# A minibinder for a Fur family peroxide stress regulator

The target was a bacterial Fur family transcriptional regulator of the peroxide stress response, possibly a single domain of it: MKSADKTHYDKPAEKLSIKQLSTILTQRGIRPSQQRLMILEYLMTHRSHPSVDMIYSALLGEVPTLSRATVYNTLNLFLEAGLVKALDIVENESRYDIVTTTHGHFKCKVCGNIFNFGVDETAMDTGDLSGFEVEEKNVYFKGICPTCLKRSRKK

The starting design was a 63-residue minibinder: DEIEIEKFIYYFENDDGSEVKGVIIKARRDGKSYYAEFESDANDEDFEEEARELYEEFIERVR

In silico complex, binder last:
Amino acid sequence: MKSADKTHYDKPAEKLSIKQLSTILTQRGIRPSQQRLMILEYLMTHRSHPSVDMIYSALLGEVPTLSRATVYNTLNLFLEAGLVKALDIVENESRYDIVTTTHGHFKCKVCGNIFNFGVDETAMDTGDLSGFEVEEKNVYFKGICPTCLKRSRKK
Amino acid sequence: DEIEIEKFIYYFENDDGSEVKGVIIKARRDGKSYYAEFESDANDEDFEEEARELYEEFIERVR
Repeated sequence: MKSADKTHYDKPAEKLSIKQLSTILTQRGIRPSQQRLMILEYLMTHRSHPSVDMIYSALLGEVPTLSRATVYNTLNLFLEAGLVKALDIVENESRYDIVTTTHGHFKCKVCGNIFNFGVDETAMDTGDLSGFEVEEKNVYFKGICPTCLKRSRKK
Repeated sequence: DEIEIEKFIYYFENDDGSEVKGVIIKARRDGKSYYAEFESDANDEDFEEEARELYEEFIERVR
């Protein structure tokens, strides 16, 4: 069996220029800056659904003046602009993902890892919401990933 | 002597309707990234000269 990691979850990481990153920000009404560009680039190249602390730790080596407050405030700015979304899948800890085409998130209850998977957003329309204004659609699955399931069989 | 350089000039309208013009320069050398940035009023007649001077000074420092 090939590594399940590549077949279950992710798109290829995107590599973007500062022109492309800056344009994304200005189109959303966000003034570009070094730290904002670096945080955006991290989110686009690392689809690990990071927390504030994860982003901070990853970038501190390149930006020694970076603070957790700056990361938090930047993520809020991105949330308000609709550039990222906060995931409800981890209790008591905000995790973030770039807003792209709709996709699902699977949380393994044993290892805690979160995996991406493809979802056709239009297939989620039921008609039961006729006349509603739907502002957000999310797909969350919880269960046991293949690696953890294999381990439970050995017991 | 392998320095990758990117430069981007942007215009931005603040919430109060005022406009700014800015430049962001990124250089990458030996796995490290360096940045320089400058921003002024959109009506700054010296912006292009100031941006050019920043670019030249920044590149010299990175080398």

The site on the target ran from a helical stretch bearing Ile18, Lys19 and Ser22, through a loop spanning Gly29 to Ser33, to a helical stretch bearing Gln34, Leu37, Met38 and Glu41. The binder faced it with three strands. A script chose substitutions, and each variant was built from and compared with the baseline, the best design up to that point. All structures and binding effects here were model predictions, so experiments might show something different.

## The hydrophobic face of the strands

Consider isoleucine 24 to lysine, in the binder's second strand, where isoleucine rested against the target's Ile18, Pro32 and Leu37. Predicted binding became far worse, and the variant could not be placed reliably on the target. Burying a charge among nonpolar side chains probably cost too much, since lysine would have to give up its surrounding water.

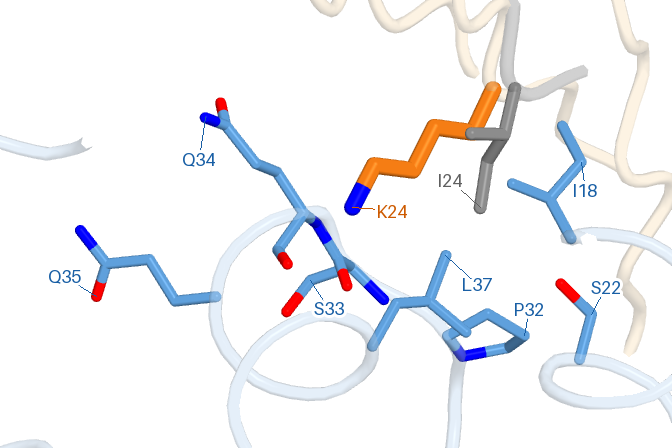
Isoleucine 24 to lysine, overlaid on the baseline pose near target Ile18, Pro32 and Leu37, with the old side chain gray, the new one orange and target residues blue. The close-ups each come from a single predicted structure, whose polar contacts are dashed; some don't hold up in repeat predictions, and the text doesn't count them.

Phenylalanine 12 to aspartate replaced a first-strand ring that lay against the target's Gly29, Ile30 and Arg31. When this was modeled, the complex was greatly destabilized, and no dependable arrangement emerged. Although aspartate can pair with arginine, that possibility apparently could not make up for losing a broad surface against the loop.

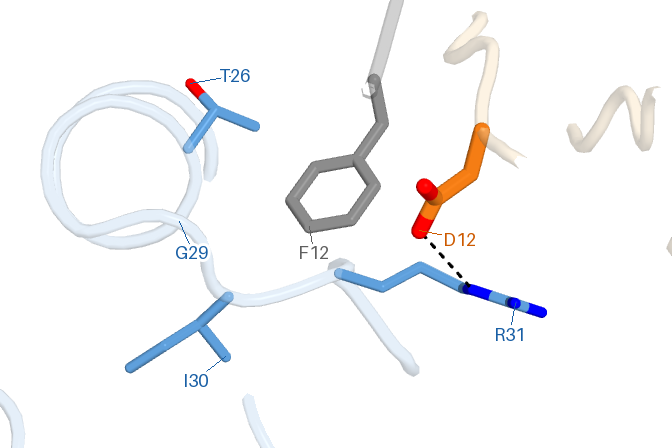
Phenylalanine 12 to aspartate, beside target Gly29, Ile30 and Arg31.

Phenylalanine 8 to glutamate removed another first-strand ring, this one touching the target's Ile18, Lys19 and Ser22. Following the substitution, the predicted complex was about equally stable, and the baseline was kept. Glu8 lost Ser22 but still met Ile18 and Lys19. Its methylene groups may have supplied enough packing, with the nearby lysine accommodating its charge.

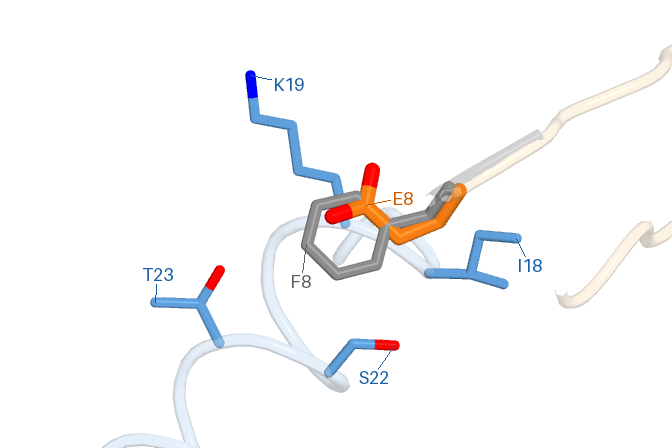
Phenylalanine 8 to glutamate, beside target Ile18, Lys19 and Ser22.

In the third strand, tyrosine 35 to leucine shrank a side chain that leaned on the target's Gln34 and Met38. Computed affinity turned out much lower, leaving the new contacts uncertain. Leucine is hydrophobic, so the loss suggested that this position also needed the reach or flat face of a ring.

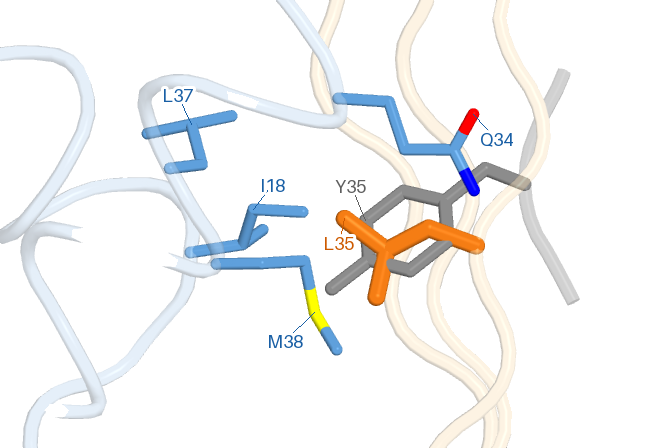
Tyrosine 35 to leucine, with target Ile18, Gln34, Leu37 and Met38.

Let's talk about phenylalanine 12 to asparagine, which again removed the ring lying along target Gly29 to Arg31. It badly hurt predicted binding and gave no trustworthy pose. Because neutral asparagine fared like aspartate, lost packing was a likelier explanation for both than charge.

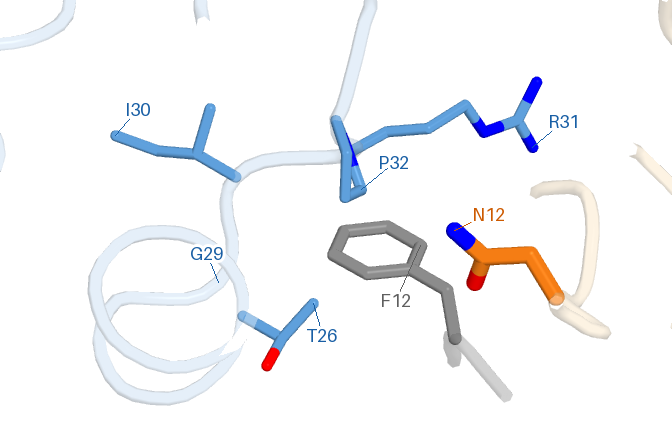
Phenylalanine 12 to asparagine, with target Thr26 and the loop from Gly29 to Pro32.

The next variant combined isoleucine 24 to tyrosine with tyrosine 35 to leucine. The old residues touched target Ile18, Pro32 and Leu37, and target Gln34 and Met38, respectively. Predicted affinity after the pair was sharply reduced, and the binder's placement was unresolved. Leu35 had already been damaging alone, so little could be concluded about Tyr24, except that it provided no rescue.

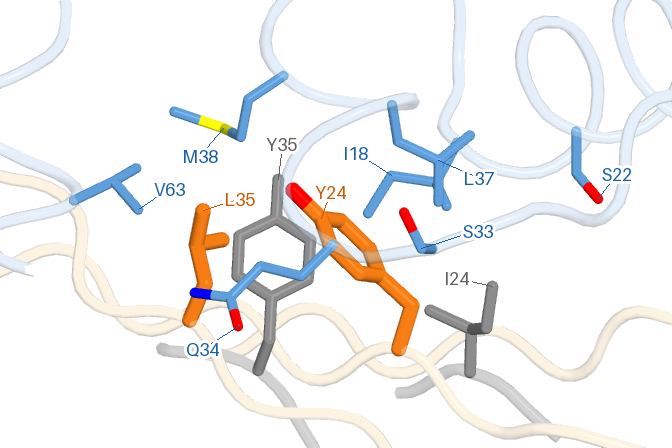
Isoleucine 24 to tyrosine and tyrosine 35 to leucine, near target Ile18, Gln34, Leu37 and Met38.

## Polar positions around the target's Arg31 and Ile18

Consider asparagine 14 to glutamate together with glutamate 39 to tyrosine. Both old residues engaged the target's Arg31, Asn14 through a hydrogen bond and Glu39 through packing and a salt bridge. The pair left predicted binding about the same and was not carried forward. Glu14 now made the salt bridge, Tyr39 lay against Arg31 and hydrogen-bonded to it, and the binder's Tyr10 also reached it. The positions seemed to have traded roles, leaving the arginine similarly satisfied.

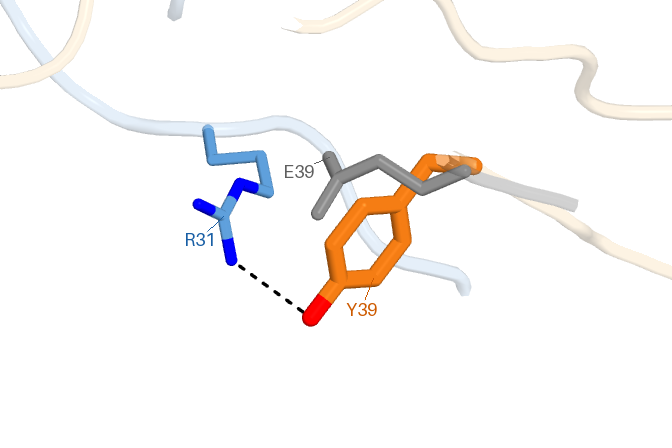
Glutamate 39 to tyrosine, beside target Arg31.

Glutamate 6 to histidine came with phenylalanine 8 to asparagine. Glu6 had touched target Ser17 and Ile18 and hydrogen-bonded to the Ile18 backbone, while Phe8 covered target Ile18, Lys19 and Ser22. When the pair was modeled, the complex was strongly destabilized, with no clear geometry. Position 8 had tolerated glutamate, which cast suspicion on His6, but Asn8 could also have contributed.

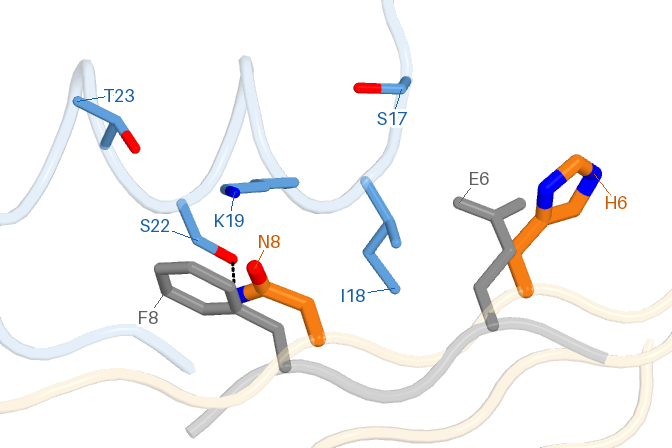
Glutamate 6 to histidine and phenylalanine 8 to asparagine, near target Ser17, Ile18, Lys19 and Ser22.

Glutamate 6 to arginine altered only the residue hydrogen-bonded to the target's Ile18 backbone. Following this substitution, the predicted complex was far less stable, and its contacts could not be assigned. A carboxylate can accept hydrogen bonds from exposed backbone amides near the start of a helix. Arginine's side chain cannot, which plausibly explained the loss.

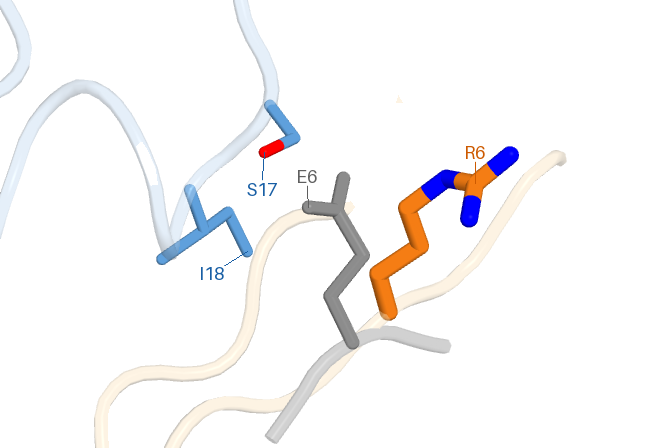
Glutamate 6 to arginine, beside target Ser17 and Ile18.

Asparagine 14 to phenylalanine put a ring where an amide had hydrogen-bonded to target Arg31. Computed affinity turned out lower, though the drop was less severe than the earlier ones, and the pose was uncertain. Asparagine and glutamate could each offer the arginine an oxygen, and phenylalanine's lack of one probably mattered.

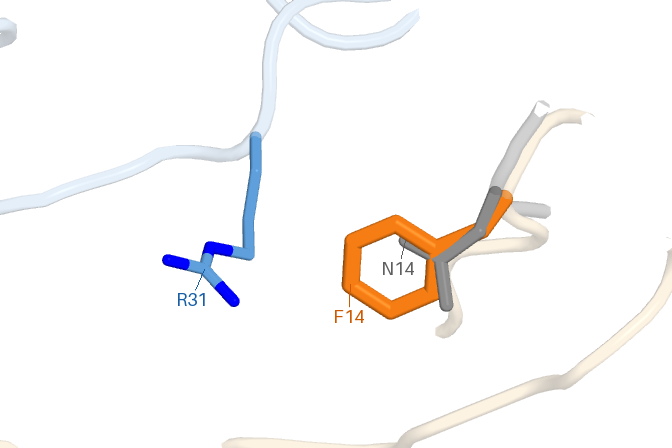
Asparagine 14 to phenylalanine, beside target Arg31.

Let's turn to arginine 28 to tyrosine, paired with glutamate 39 to glycine. The binder's Arg28 had no persistent target contact, whereas Glu39 formed a salt bridge with target Arg31. The pair hurt predicted binding and yielded no reliable placement. Glycine removed a partner for Arg31 and may have loosened the strand, but its effect could not be separated from that of Tyr28.

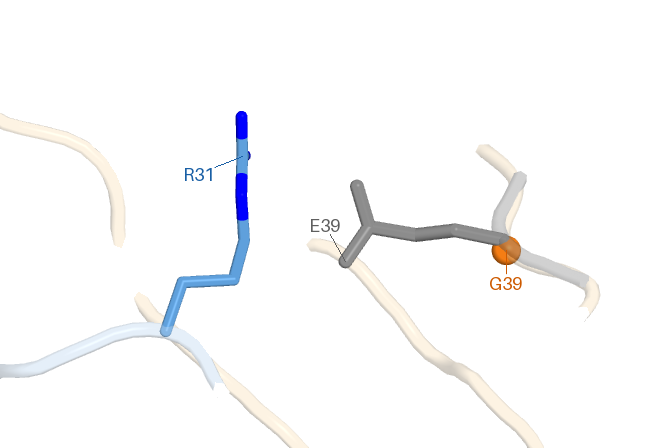
Glutamate 39 to glycine, overlaid on the baseline pose beside target Arg31.

## The third strand opposite the target's Gln34

Glutamate 37 to arginine reversed the charge of a residue that only grazed the target's Ser33 and Gln34. Predicted affinity afterward was greatly reduced, with no well-defined complex. Such light contacts did not explain so large a loss. The longer, positive side chain may have crowded the loop or been repelled by target Arg31.

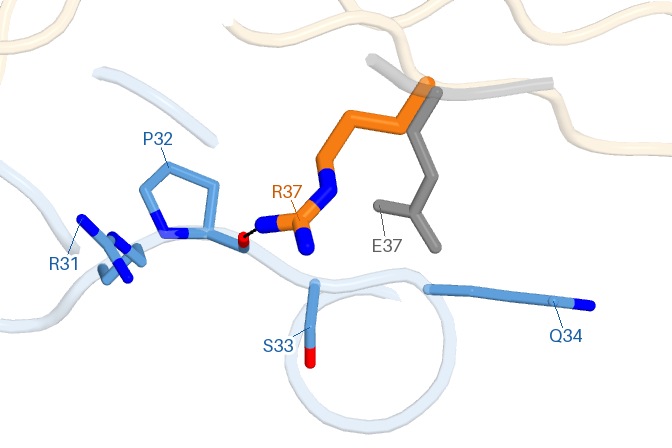
Glutamate 37 to arginine, with target Arg31, Pro32, Ser33 and Gln34.

Consider tyrosine 35 to tryptophan, which enlarged the ring resting on target Gln34 and Met38. It improved predicted binding, and this variant replaced the starting design as the baseline. Trp35 kept those contacts and extended to target Ile18 and Leu37, while the binder's Ser33 gained a hydrogen bond to target Glu62. The larger ring probably filled this hydrophobic patch more fully, consistent with the progression from leucine through tyrosine to tryptophan.

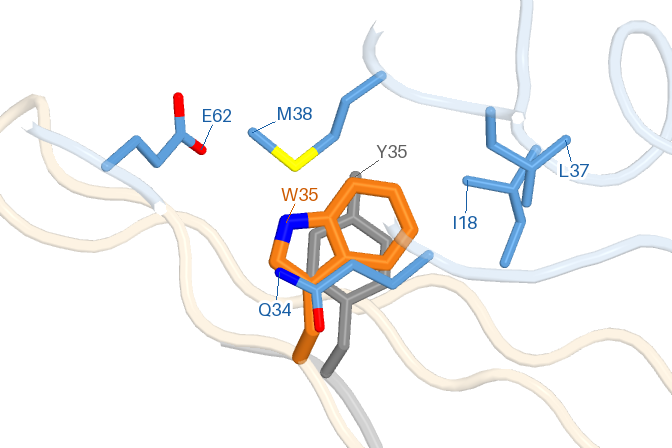
Tyrosine 35 to tryptophan, with target Ile18, Gln34, Leu37, Met38 and Glu62.

## Along the first and second strands

Isoleucine 5 to valine trimmed a first-strand residue that made no lasting contact with the target. When it was modeled, the complex was essentially unaffected, and the baseline kept isoleucine. Val5 made no steady contact either, and since both residues suit strands, the fold probably changed little.

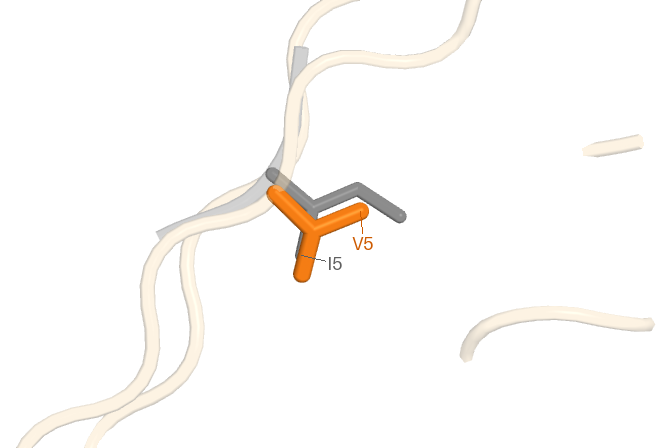
Isoleucine 5 to valine, with no target residue close enough to draw.

Lysine 26 to arginine changed a second-strand residue that touched target Ile18 and formed a salt bridge with target Glu41. Following the substitution, the predicted complex was more stable, so Arg26 joined Trp35 in the baseline. Arginine preserved those interactions and added a hydrogen bond to the target's Leu16 backbone, while the binder's Arg28 now also paired with Glu41. The branched guanidinium group likely bridged neighboring acceptors more readily than lysine's amine had.

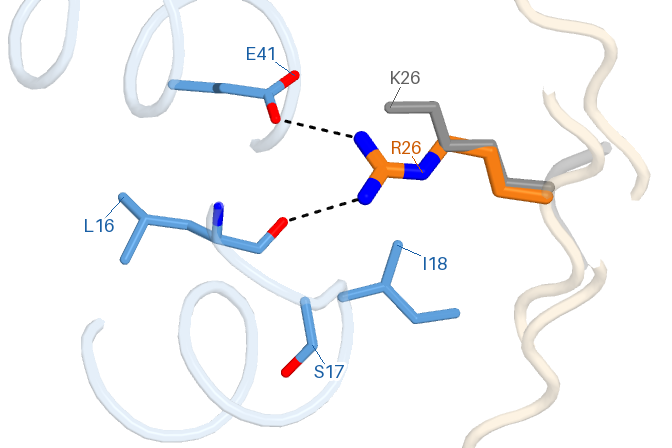
Lysine 26 to arginine, with target Leu16, Ser17, Ile18 and Glu41.

Glutamate 6 to lysine was combined with tyrosine 10 to leucine. Glu6 had held the target's Ile18 backbone, and Tyr10 had rested on target Pro32. Computed affinity turned out far lower, no credible pose remained, and neither substitution was kept. Lysine probably shared arginine's difficulty at position 6, although losing the ring over the proline may have added to the damage.

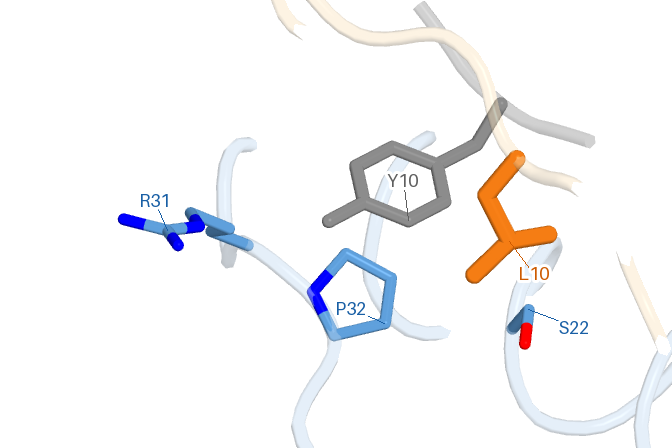
Tyrosine 10 to leucine, near target Ser22, Arg31 and Pro32.

Let's look at tyrosine 10 to tryptophan with glutamate 50 to lysine. Tyr10 lay on target Pro32, while Glu50, in the binder's helix, had no regular target partner. The pair helped predicted binding, and both entered the baseline. Trp10 stayed on Pro32, and Lys50 made no steady contact. Elsewhere, the binder's Val20 settled against target Arg31 and its Glu37 against target Gln34. A broader ring may have seated the loop better, but Lys50 could have acted through overall charge or the fold, so neither earned sole credit.

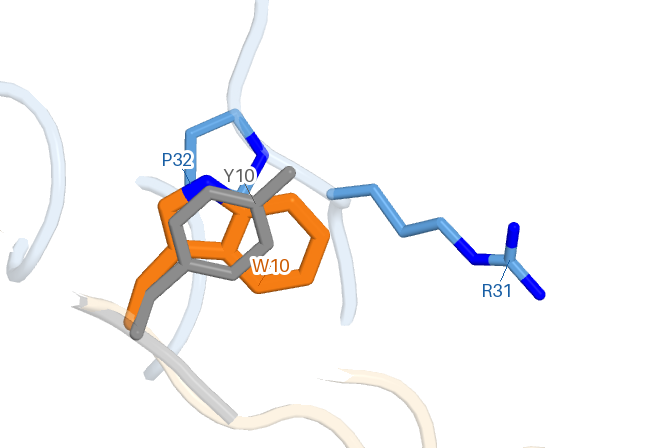
Tyrosine 10 to tryptophan, beside target Arg31 and Pro32.

## The interface as a whole

The best design carried Trp10, Arg26, Trp35 and Lys50. It had a confidently modeled interface and was predicted to bind far better than the starting design.

Its sequence was: DEIEIEKFIWYFENDDGSEVKGVIIRARRDGKSYWAEFESDANDEDFEEKARELYEEFIERVR

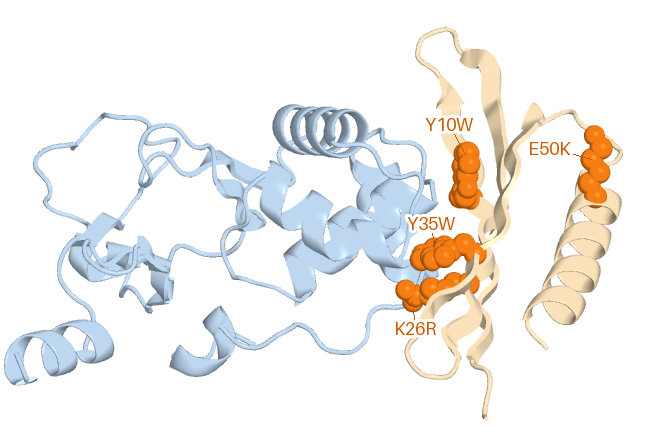
The final complex, with the target pale blue, the binder pale orange and side chains that differ from the start shown as orange spheres.

The predictions favored a hydrophobic center on the binder. That meant nonpolar Ile24 against target Ile18, Pro32 and Leu37, a large aromatic at position 35 reaching target Ile18, Leu37 and Met38, and Phe12 along the target's loop. An aromatic at position 10 covered target Pro32 in every baseline, although that position was never changed alone.

Around this center, the predictions favored matched polar groups: Glu6 for the target's Ile18 backbone, Arg26 for its Glu41 and Leu16 backbone, and hydrogen-bond acceptors at positions 14 and 39 for its Arg31. Binder position 8 tolerated glutamate, and position 5 tolerated valine. The models argued against a positive charge at binder positions 6, 24 or 37, a small polar residue at 12, leucine at 35 and phenylalanine at 14.